Side-chain substitutions in a nanobody modelled against a RelE/ParE family toxin

The target was a type II toxin-antitoxin system RelE/ParE family toxin from the Rhizobium/Agrobacterium group, possibly a single domain of it: MKKVRVSTMAADYIRSERGYLTKFSIAAARELSRKLRNAQMLLRRHPEAGKVKPGSGGVRVLIVPPYVIEYEVHPDEIMILVIRHGRQEERHEEDEDWFED

The starting nanobody was: QVQLQESGGGLVQAGGSLRLSCAGSGRTSDLYIMAWFRQAPGKEREFVSSIFLFFNITVYRDSVKGRFTIARDNAANAVYLQMNSLKPEDTAVYYCAAKDLPTRRSYWGQGTQVTVSS

Predicted starting complex, target first:
């Protein structure tokens, strides 16, 4: 089975998302980690589970709702390039935080 | 933009039950948390319950645990709050709220009155 490597950009995204979810529920943050771990195991078993992104030179896209994983399949490894939301928009930092304090 | 519409409020005797519903319209596909808050006259708005739509994780205020249940209704693109064993202390305006995952923006409904008589 191929190793799965995670880019710095994707690792930073995961860290940020876990931090945000933890503000609402530790269980939710753990579920994020579980979903992403299961996705990595799927890619090790089935490197071509994601669809090829047209015009990308071989980048594949795996949907793990609400997230999208963009990755490449190399001879010895799977490289996760980007993890993002399905819809990309600028974050609204001034919004009310429900669980302040 | 997302609009939220609450329904199901009313008058009920102590010990009774009500089901509140919150229907979302607009761009609802990226909502990741939906929640109920309540506000009694002269008091601050307080958290009641929330559900993480993609994780099926629920959170409850301690005073409502075991009495209230939040759940998703995919058929109506809605979330509901089943309120059992109601007490006069549960009397409040109940608000539906939602957060958009990509933007982390919050949306609020206009509220529905729940009155529990003793």
């Amino acid at each position: 089975m191929k190793k799965v490597r995670v880019s710095t950009m994707a690792a930073d995204y995961i860290r940020s998302e876990r931090g945000y979810l933890t503000k609402f529920s530790i269980a939710a943050a753990r579920e994020l980690s579980r979903k992403l771990r299961n996705a990595q195991m799927l890619l090790r078993r089935h490197p071509e589970a994601g669809k090829v992104k047209p015009g990308s030179g071989g980048v594949r896209v795996l949907i793990v709702p609400p997230y999208v994983i963009e990755y490449e399949v190399h001879p010895d490894e799977i490289m996760i390039l980007v993890i993002r939301h399905g819809r990309q928009e600028e974050r609204h930092e001034e919004d009310e935080d429900w669980f302040e304090d | 933009q997302v609009q939220l519409q609450e329904s199901g409020g009313g008058l009920v005797q102590a010990g009774g039950s009500l089901r509140l519903s919150c229907a979302g319209s607009g761009r609802t596909s990226d909502l990741y948390i939906m929640a109920w808050f309540r506000q009694a006259p002269g008091k601050e708005r307080e958290f009641v319950s929330s559900i993480f739509l993609f994780f099926n994780i629920t959170v409850y205020r301690d005073s409502v645990k075991g009495r209230f249940t939040i759940a998703r209704d995919n058929a109506a693109n809605a979330v509901y709050l089943q309120m059992n064993s109601l007490k006069p202390e549960d009397t409040a305006v109940y608000y539906c709220a939602a957060k958009d995952l990509p933007t982390r923006r919050s949306y609020w409904g206009q509220g529905t009155q729940v009155t529990v008589s003793s």

The site on the toxin comprised a helical face from Ser16 to Lys35, a patch at Pro65 to Tyr67, and a strand and loop from His85 to Arg91. The starting nanobody also contacted the toxin's tail, including Trp98. All structures and outcomes here were computed, not measured.

Numbering is sequential along each chain and follows no antibody scheme. Substituted residues always belong to the nanobody, and their contact partners to the toxin. Each step was compared with the parent, the best design up to that point.

The first step changed Ile33 to Arg in CDR1, and Lys99 to Ser and Arg105 to Lys in CDR3. Ile33 and Lys99 had packed against toxin Phe24 and Trp98, while Arg105 grazed His92 and Asp95. The combination was predicted to be deleterious. No reliable pose emerged, possibly because a charge and a short polar group suited those aromatic rings poorly.

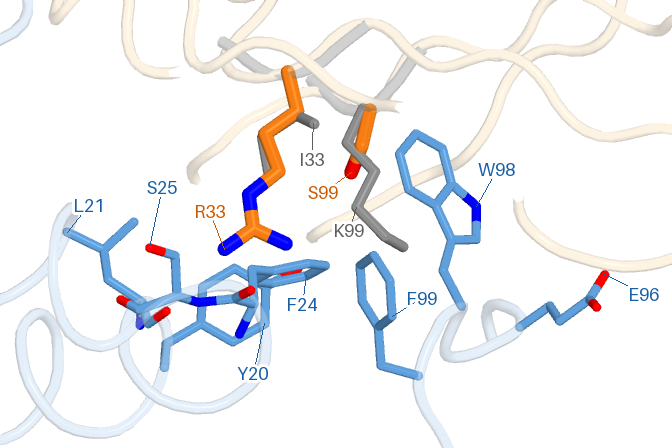
Ile33 to Arg and Lys99 to Ser on the parent's pose near toxin Phe24 and Trp98, with old side chains gray, new ones orange and toxin residues blue. Dashes in these pictures mark polar contacts in a single prediction; a bond that most other predictions lack is treated as absent in the text.

Step two combined Phe52 to Arg and Val59 to Thr in CDR2 with Pro102 to Arg in CDR3. Phe52 had rested on Leu21, Phe24, Ser25 and Ala28, Val59 had brushed Phe24 and Ser25, and Pro102 lay against Arg87. The predicted effect was strongly deleterious. The complex could not be placed confidently; one arginine may have faced a nonpolar patch and the other a like charge.

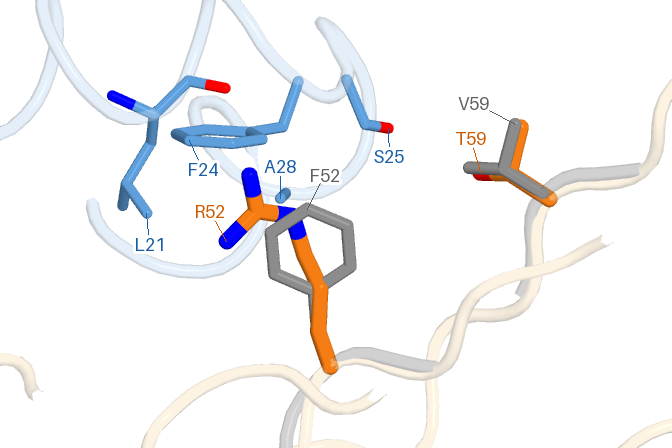
Phe52 to Arg and Val59 to Thr on the parent's pose, near toxin Leu21, Phe24 and Ala28.

Next came Phe52 to Tyr, Phe55 to Asn and Arg104 to Leu. Besides the Phe52 patch, these affected CDR2 packing of Phe55 on Leu21, Glu31, Leu32 and Lys35, and CDR3 contacts of Arg104 with Glu17, Tyr20 and Arg91. This set was predicted to be highly deleterious. The pose was uncertain, plausibly because both a packing ring and the salt bridge to Glu17 had been removed.

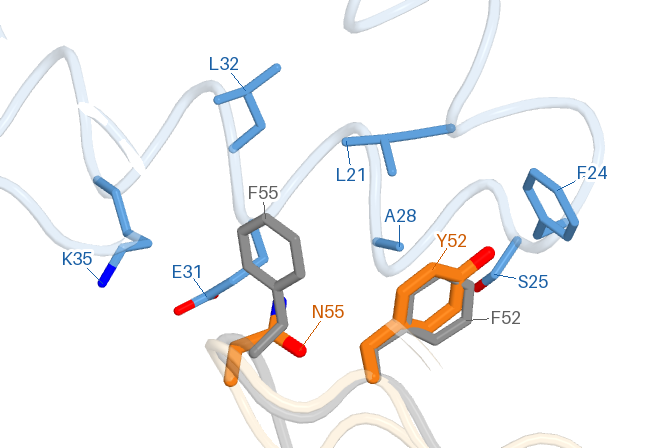
Phe52 to Tyr and Phe55 to Asn on the parent's pose, near toxin Leu21, Phe24 and Leu32.

Step four paired Phe55 to Asp, on the same helical surface, with Ser106 to Ala in CDR3, where the serine had hydrogen-bonded to toxin Trp98. The prediction was deleterious, without a dependable pose. Like asparagine, aspartate probably covered the toxin's leucines poorly, and it could also repel Glu31.

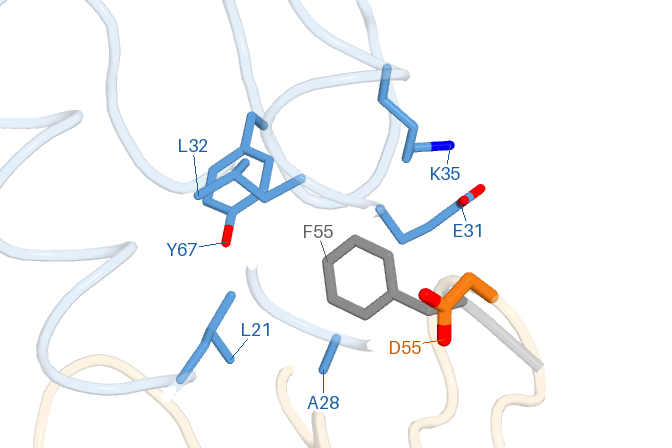
Phe55 to Asp on the parent's pose, near toxin Leu21, Glu31, Leu32 and Lys35.

In step five, Asp30 to Glu in CDR1 and Asp100 to Asn in CDR3 altered salt-bridge partners of Arg87, while Phe52 to Trp enlarged the ring beside Phe24. Together they were predicted to be deleterious. No trustworthy placement resulted, leaving crowding and disturbed charge pairing as possible causes.

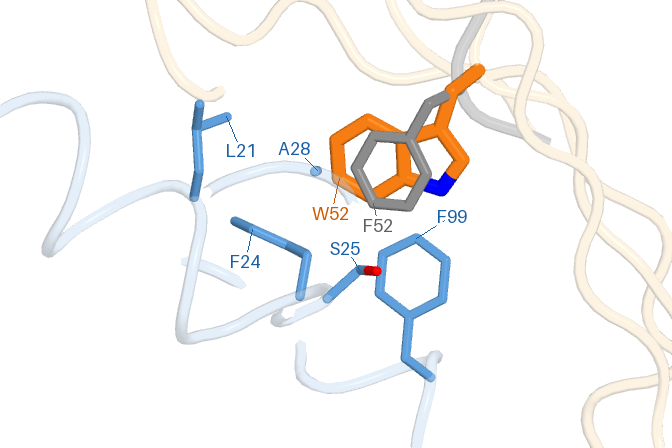
Phe52 to Trp near toxin Leu21, Phe24, Ser25 and Ala28.

Step six changed CDR3 through Ala98 to Leu, Thr103 to Tyr and Ser106 to Trp. Ala98 had skimmed toxin Trp98, Ser106 had bonded to it, and Thr103 had shared a backbone hydrogen bond with His92. A deleterious effect was predicted. The pose was unresolved, perhaps because the loop could not accommodate so much added bulk.

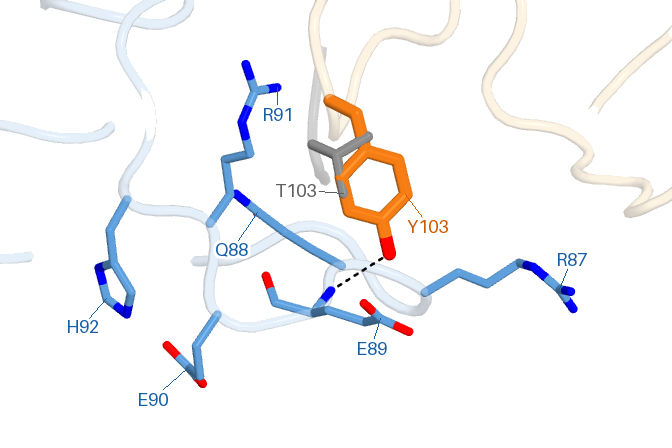
Thr103 to Tyr beside the toxin segment from Arg87 to His92.

Lys99 to Ile and Pro102 to Val followed. The lysine had packed on Phe24 and Trp98 and hydrogen-bonded to the Glu96 backbone, and the proline had touched Arg87. This pair was predicted to be beneficial and was carried forward. Ile99 packed on Tyr20, Phe24 and Trp98, while Val102 touched His85 and Arg87 and made a backbone hydrogen bond to Arg91. These gains apparently outweighed lost contacts, including the salt bridge from nanobody Arg27 to toxin Glu89, although neither substitution was tested alone.

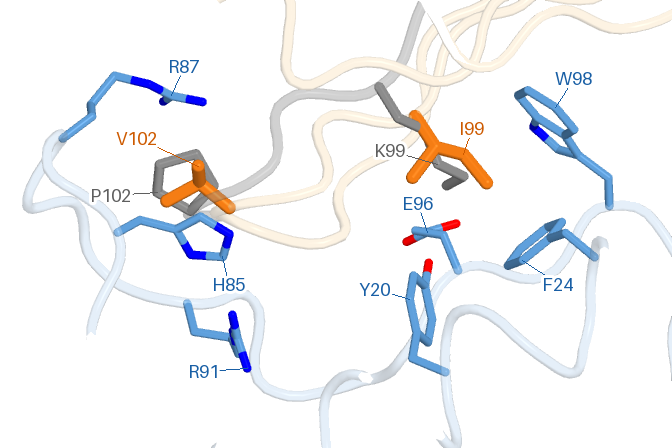
Lys99 to Ile and Pro102 to Val near toxin Tyr20, Phe24, His85 and Arg87.

Step eight introduced Phe54 to Leu in CDR2, with Ala97 to Glu and Asp100 to Arg in CDR3. Phe54 had packed on Lys35, Pro65 and Pro66, Ala97 on Trp98, and Asp100 had paired with Arg87. The result was predicted to be severely deleterious. No credible pose remained; charge reversal beside Arg87 and loss of a ring against the prolines were both plausible contributors.

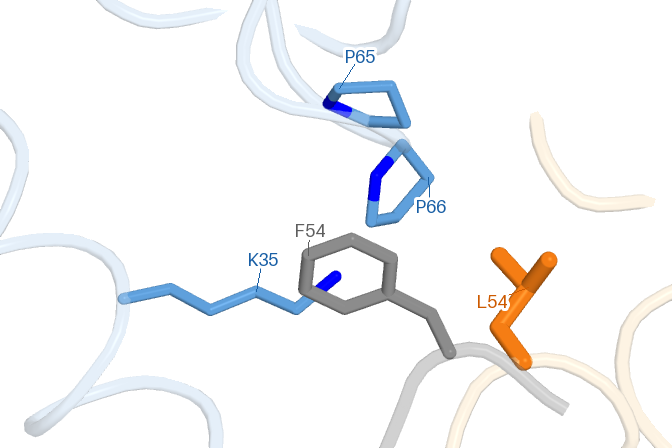
Phe54 to Leu near toxin Lys35, Pro65 and Pro66.

Step nine comprised Ile57 to Val, shortening a CDR2 contact with Ala27 and Ala28, and Asp100 to Asn, neutralizing the partner of Arg87. Both were modest chemically, yet the prediction was strongly deleterious. Without a reliable pose, reduced packing could not be distinguished from lost charge as the cause.

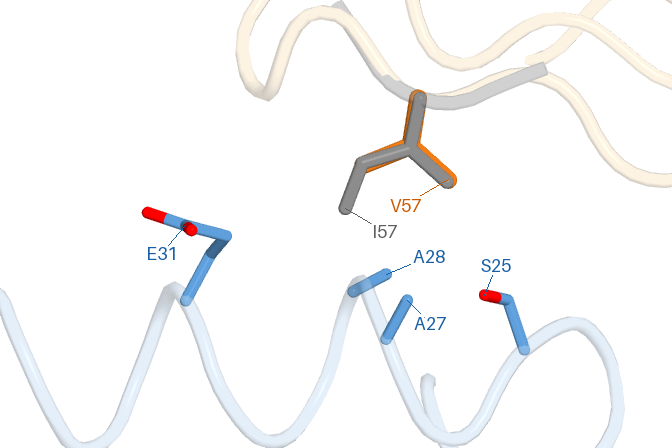
Ile57 to Val near toxin Ala27, Ala28 and Glu31.

Step ten made Leu101 to Gly and Val102 to Ala in CDR3. In this parent, Leu101 had packed on Tyr20 and Leu21, and Val102 had contacted His85, Arg87 and Arg91. Predicted to be beneficial, the variant became the parent. Gly101 only grazed His85, while Ala102 still packed on His85 and Arg87. Nanobody Tyr32 gained a hydrogen bond to Glu17, Asp30 reached His85 and Phe55 reached Ala28, although Asp100 lost its salt bridge. A slimmer loop may have let its neighbours settle closer.

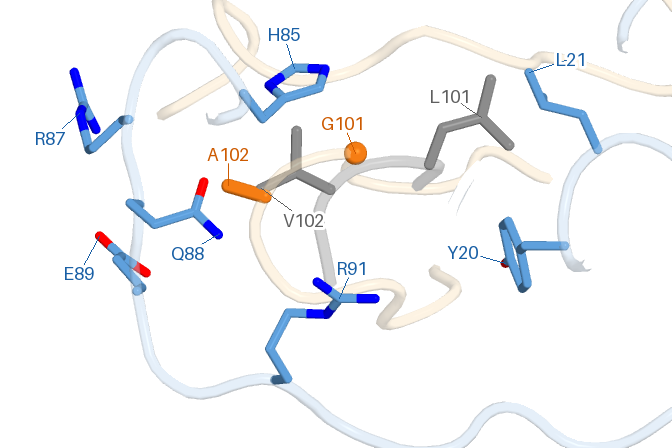
Leu101 to Gly and Val102 to Ala near toxin Tyr20, Leu21, His85 and Arg87.

Gly101 to Phe and Thr103 to Leu were then tried. The glycine had lain lightly against His85, and the threonine had packed on Glu89 and bonded to the His92 backbone. The model predicted a markedly deleterious effect. Phe101 reached Tyr20, Pro66 and His85, but Leu103 found no steady partner, the pose moved and nanobody Tyr32 lost its bond to Glu17. The ring may have displaced more useful contacts than it supplied.

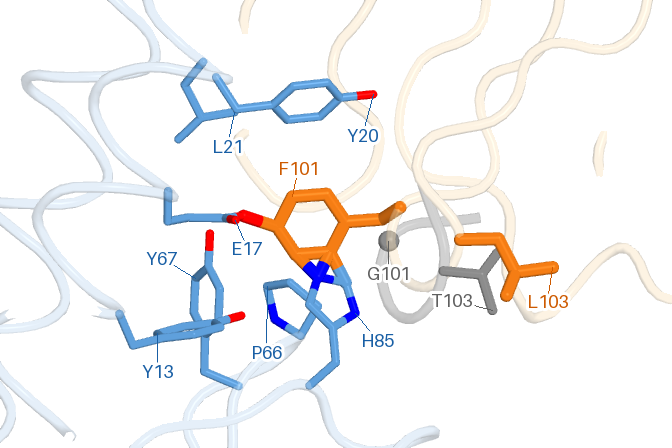
Gly101 to Phe and Thr103 to Leu, with toxin Glu17, Tyr20, Pro66 and His85.

Step twelve combined Ile99 to Leu, against Phe24 and Trp98, with Thr103 to Ile, beside Glu89 and His92. These were predicted to be highly deleterious. Leu99 kept its partners and added Tyr20, whereas Ile103 packed on His92 without the backbone hydrogen bond. That loss may have mattered, but the contacts hardly explained so large an effect.

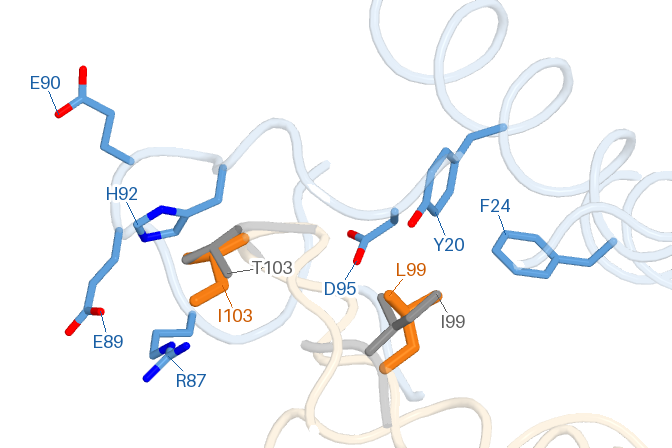
Ile99 to Leu and Thr103 to Ile near toxin Tyr20, Phe24, Glu89 and His92.

Step thirteen made Ile57 to Val, Ala97 to Gly and Ile99 to Met. The original residues had packed, respectively, on Ala27 and Ala28, on Trp98, and on Phe24 and Trp98. The predicted outcome was strongly deleterious. Val57 traded Ala28 for Glu31, Gly97 scarcely reached Trp98, and Met99 added Tyr20. Nanobody Arg104 lost a hydrogen bond to Ser16, while Asp100 regained its salt bridge. These mixed changes offered no clear explanation.

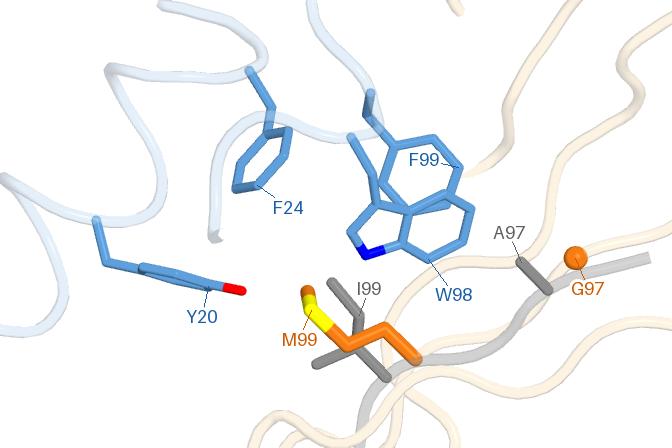
Ile99 to Met and Ala97 to Gly near toxin Tyr20, Phe24 and Trp98.

Next were Asp30 to Thr, Gly101 to Thr and Arg104 to His. Asp30 had packed on His85 and Arg87, Gly101 had grazed His85, and Arg104 had engaged Ser16, Glu17 and Tyr20. The set was predicted to be severely deleterious. In a shifted pose, Thr101 touched Tyr20 and hydrogen-bonded to His85, but Thr30 kept only Arg87 and His104 only Tyr20. Nanobody Tyr32 also released Glu17, so loss of polar anchoring there was a likely contributor.

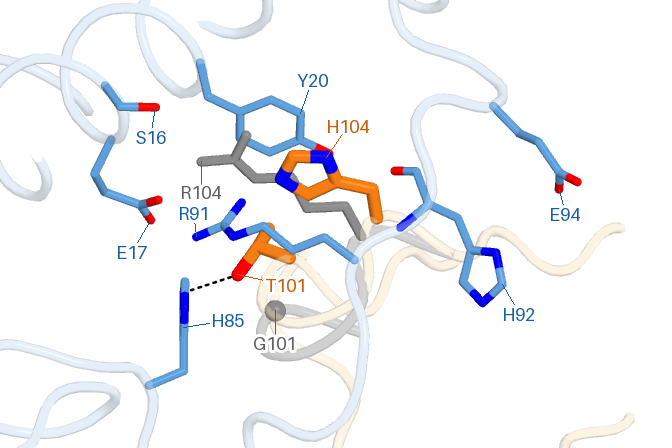
Arg104 to His and Gly101 to Thr near toxin Ser16, Glu17, Tyr20 and His85.

Step fifteen paired Asp30 to Glu, beside His85 and Arg87, with Arg104 to Trp, at the salt bridge to Glu17. Prediction marked the pair as strongly deleterious. No convincing pose was obtained, and tryptophan, like leucine and histidine, probably could not replace arginine's reach and charge.

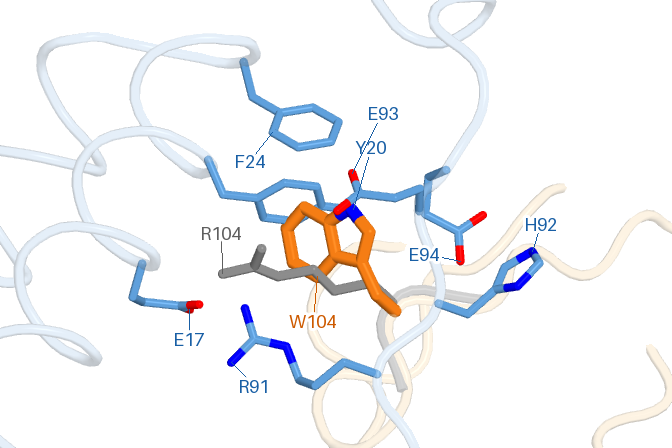
Arg104 to Trp on the parent's pose, near toxin Glu17, Tyr20 and Arg91.

Step sixteen introduced Ile33 to Leu, Phe52 to Trp and Ala97 to Lys. Ile33 and Ala97 had touched Trp98, Ile33 also Phe24, and Phe52 the patch from Leu21 to Ala28. A large deleterious effect was predicted. Leu33 retained only Phe24, Trp52 lost Ser25, and Lys97 had no stable partner. The pose shifted and nanobody Asp30 left His85 and Arg87, suggesting that added bulk had unseated the binder.

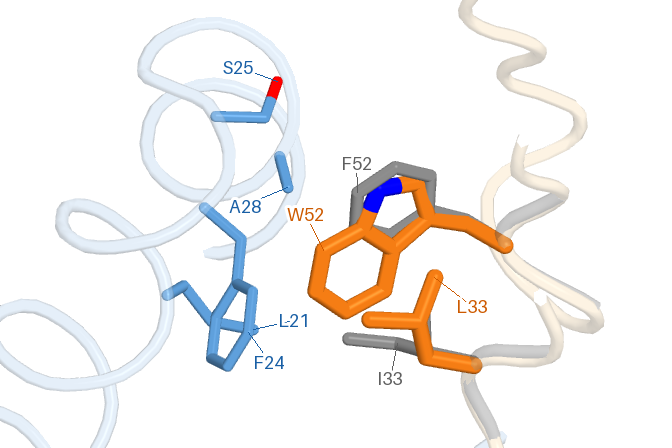
Phe52 to Trp and Ile33 to Leu near toxin Leu21, Phe24 and Ala28, with the parent overlaid on the new pose.

Ser29 to Lys and Tyr32 to Asn in CDR1 were then combined with Gly101 to Ala. Ser29 had brushed Arg87 and Gly101 His85, while Tyr32 had bonded to Glu17 and packed on Leu21 and His85. This was predicted to be highly deleterious. Ala101 contacted Pro66 and His85, and nanobody Asp100 again paired with Arg87, but neither Lys29 nor Asn32 held a contact. Asparagine was probably too short to span the surfaces that tyrosine had linked.

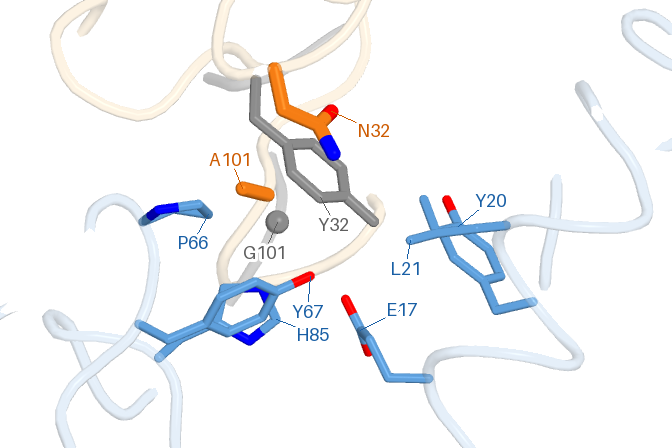
Tyr32 to Asn and Gly101 to Ala near toxin Glu17, Leu21, Pro66 and His85.

Step eighteen made Asp30 to Asn and Ala35 to Met in CDR1, with Phe52 to Leu. Asp30 had rested on His85 and Arg87, Ala35 on Trp98, and Phe52 on Leu21, Phe24, Ser25 and Ala28. The combination was predicted to be beneficial and was kept. The pose shifted: Asn30 added a backbone hydrogen bond to His85, Met35 packed on Phe24, Leu52 touched its patch only lightly, and nanobody Ala102 left Arg87. A smaller residue at position 52 may have made room for methionine, but the contributions were not separated.

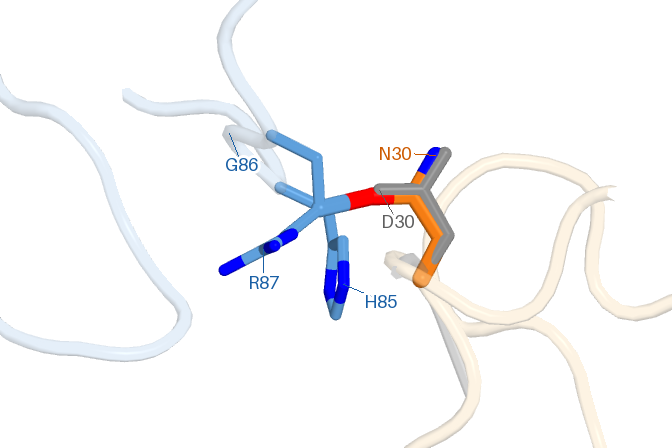
Asp30 to Asn near toxin His85, Gly86 and Arg87, with the parent overlaid on the new pose.

This variant was the best overall. It had a confidently modelled interface and was predicted to be far better than the start, carrying Asn30, Met35, Leu52, Ile99, Gly101 and Ala102: QVQLQESGGGLVQAGGSLRLSCAGSGRTSNLYIMMWFRQAPGKEREFVSSILLFFNITVYRDSVKGRFTIARDNAANAVYLQMNSLKPEDTAVYYCAAIDGATRRSYWGQGTQVTVSS

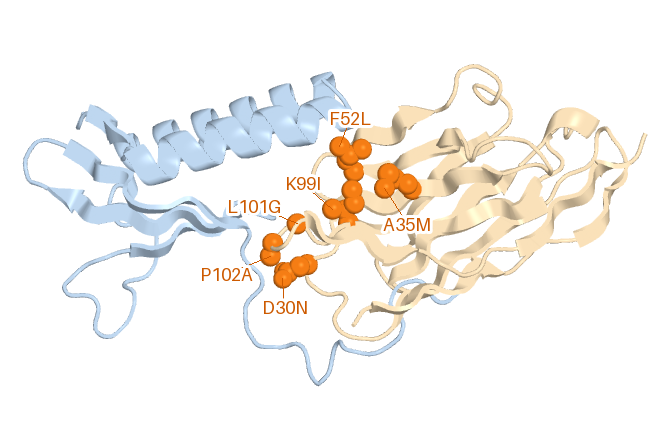
The final complex, with the toxin pale blue, the nanobody pale orange and side chains differing from the start as orange spheres.

Because substitutions always came in groups, preferences at single positions remained inferences. The predictions favored nonpolar nanobody side chains on the toxin's helical face: Ile33, Met35 and Ile99 around Phe24, Phe55 across Leu21, Leu32 and Tyr67, and Ile57 on Ala27 and Ala28, with Phe54 on the neighbouring prolines. They favored a long cation, nanobody Arg104, at toxin Ser16 and Glu17, and an aromatic hydrogen-bond donor, Tyr32, linking Glu17 to Leu21 and His85. Near toxin His85 they favored compact residues, namely Asn30, Gly101 and Ala102. Neither packing on toxin Trp98 nor salt bridges to Arg87 featured in the final interface.

The predictions argued against charged or larger side chains at nanobody positions 52 and 97, small polar ones at 32 and 55, bulk at 101, and replacement of Asp100, Thr103 or Arg104. Even conservative changes to Ile57 and Ile99 appeared only in designs predicted to be worse, so additional contacts or chemical similarity alone did not ensure a better modelled fit.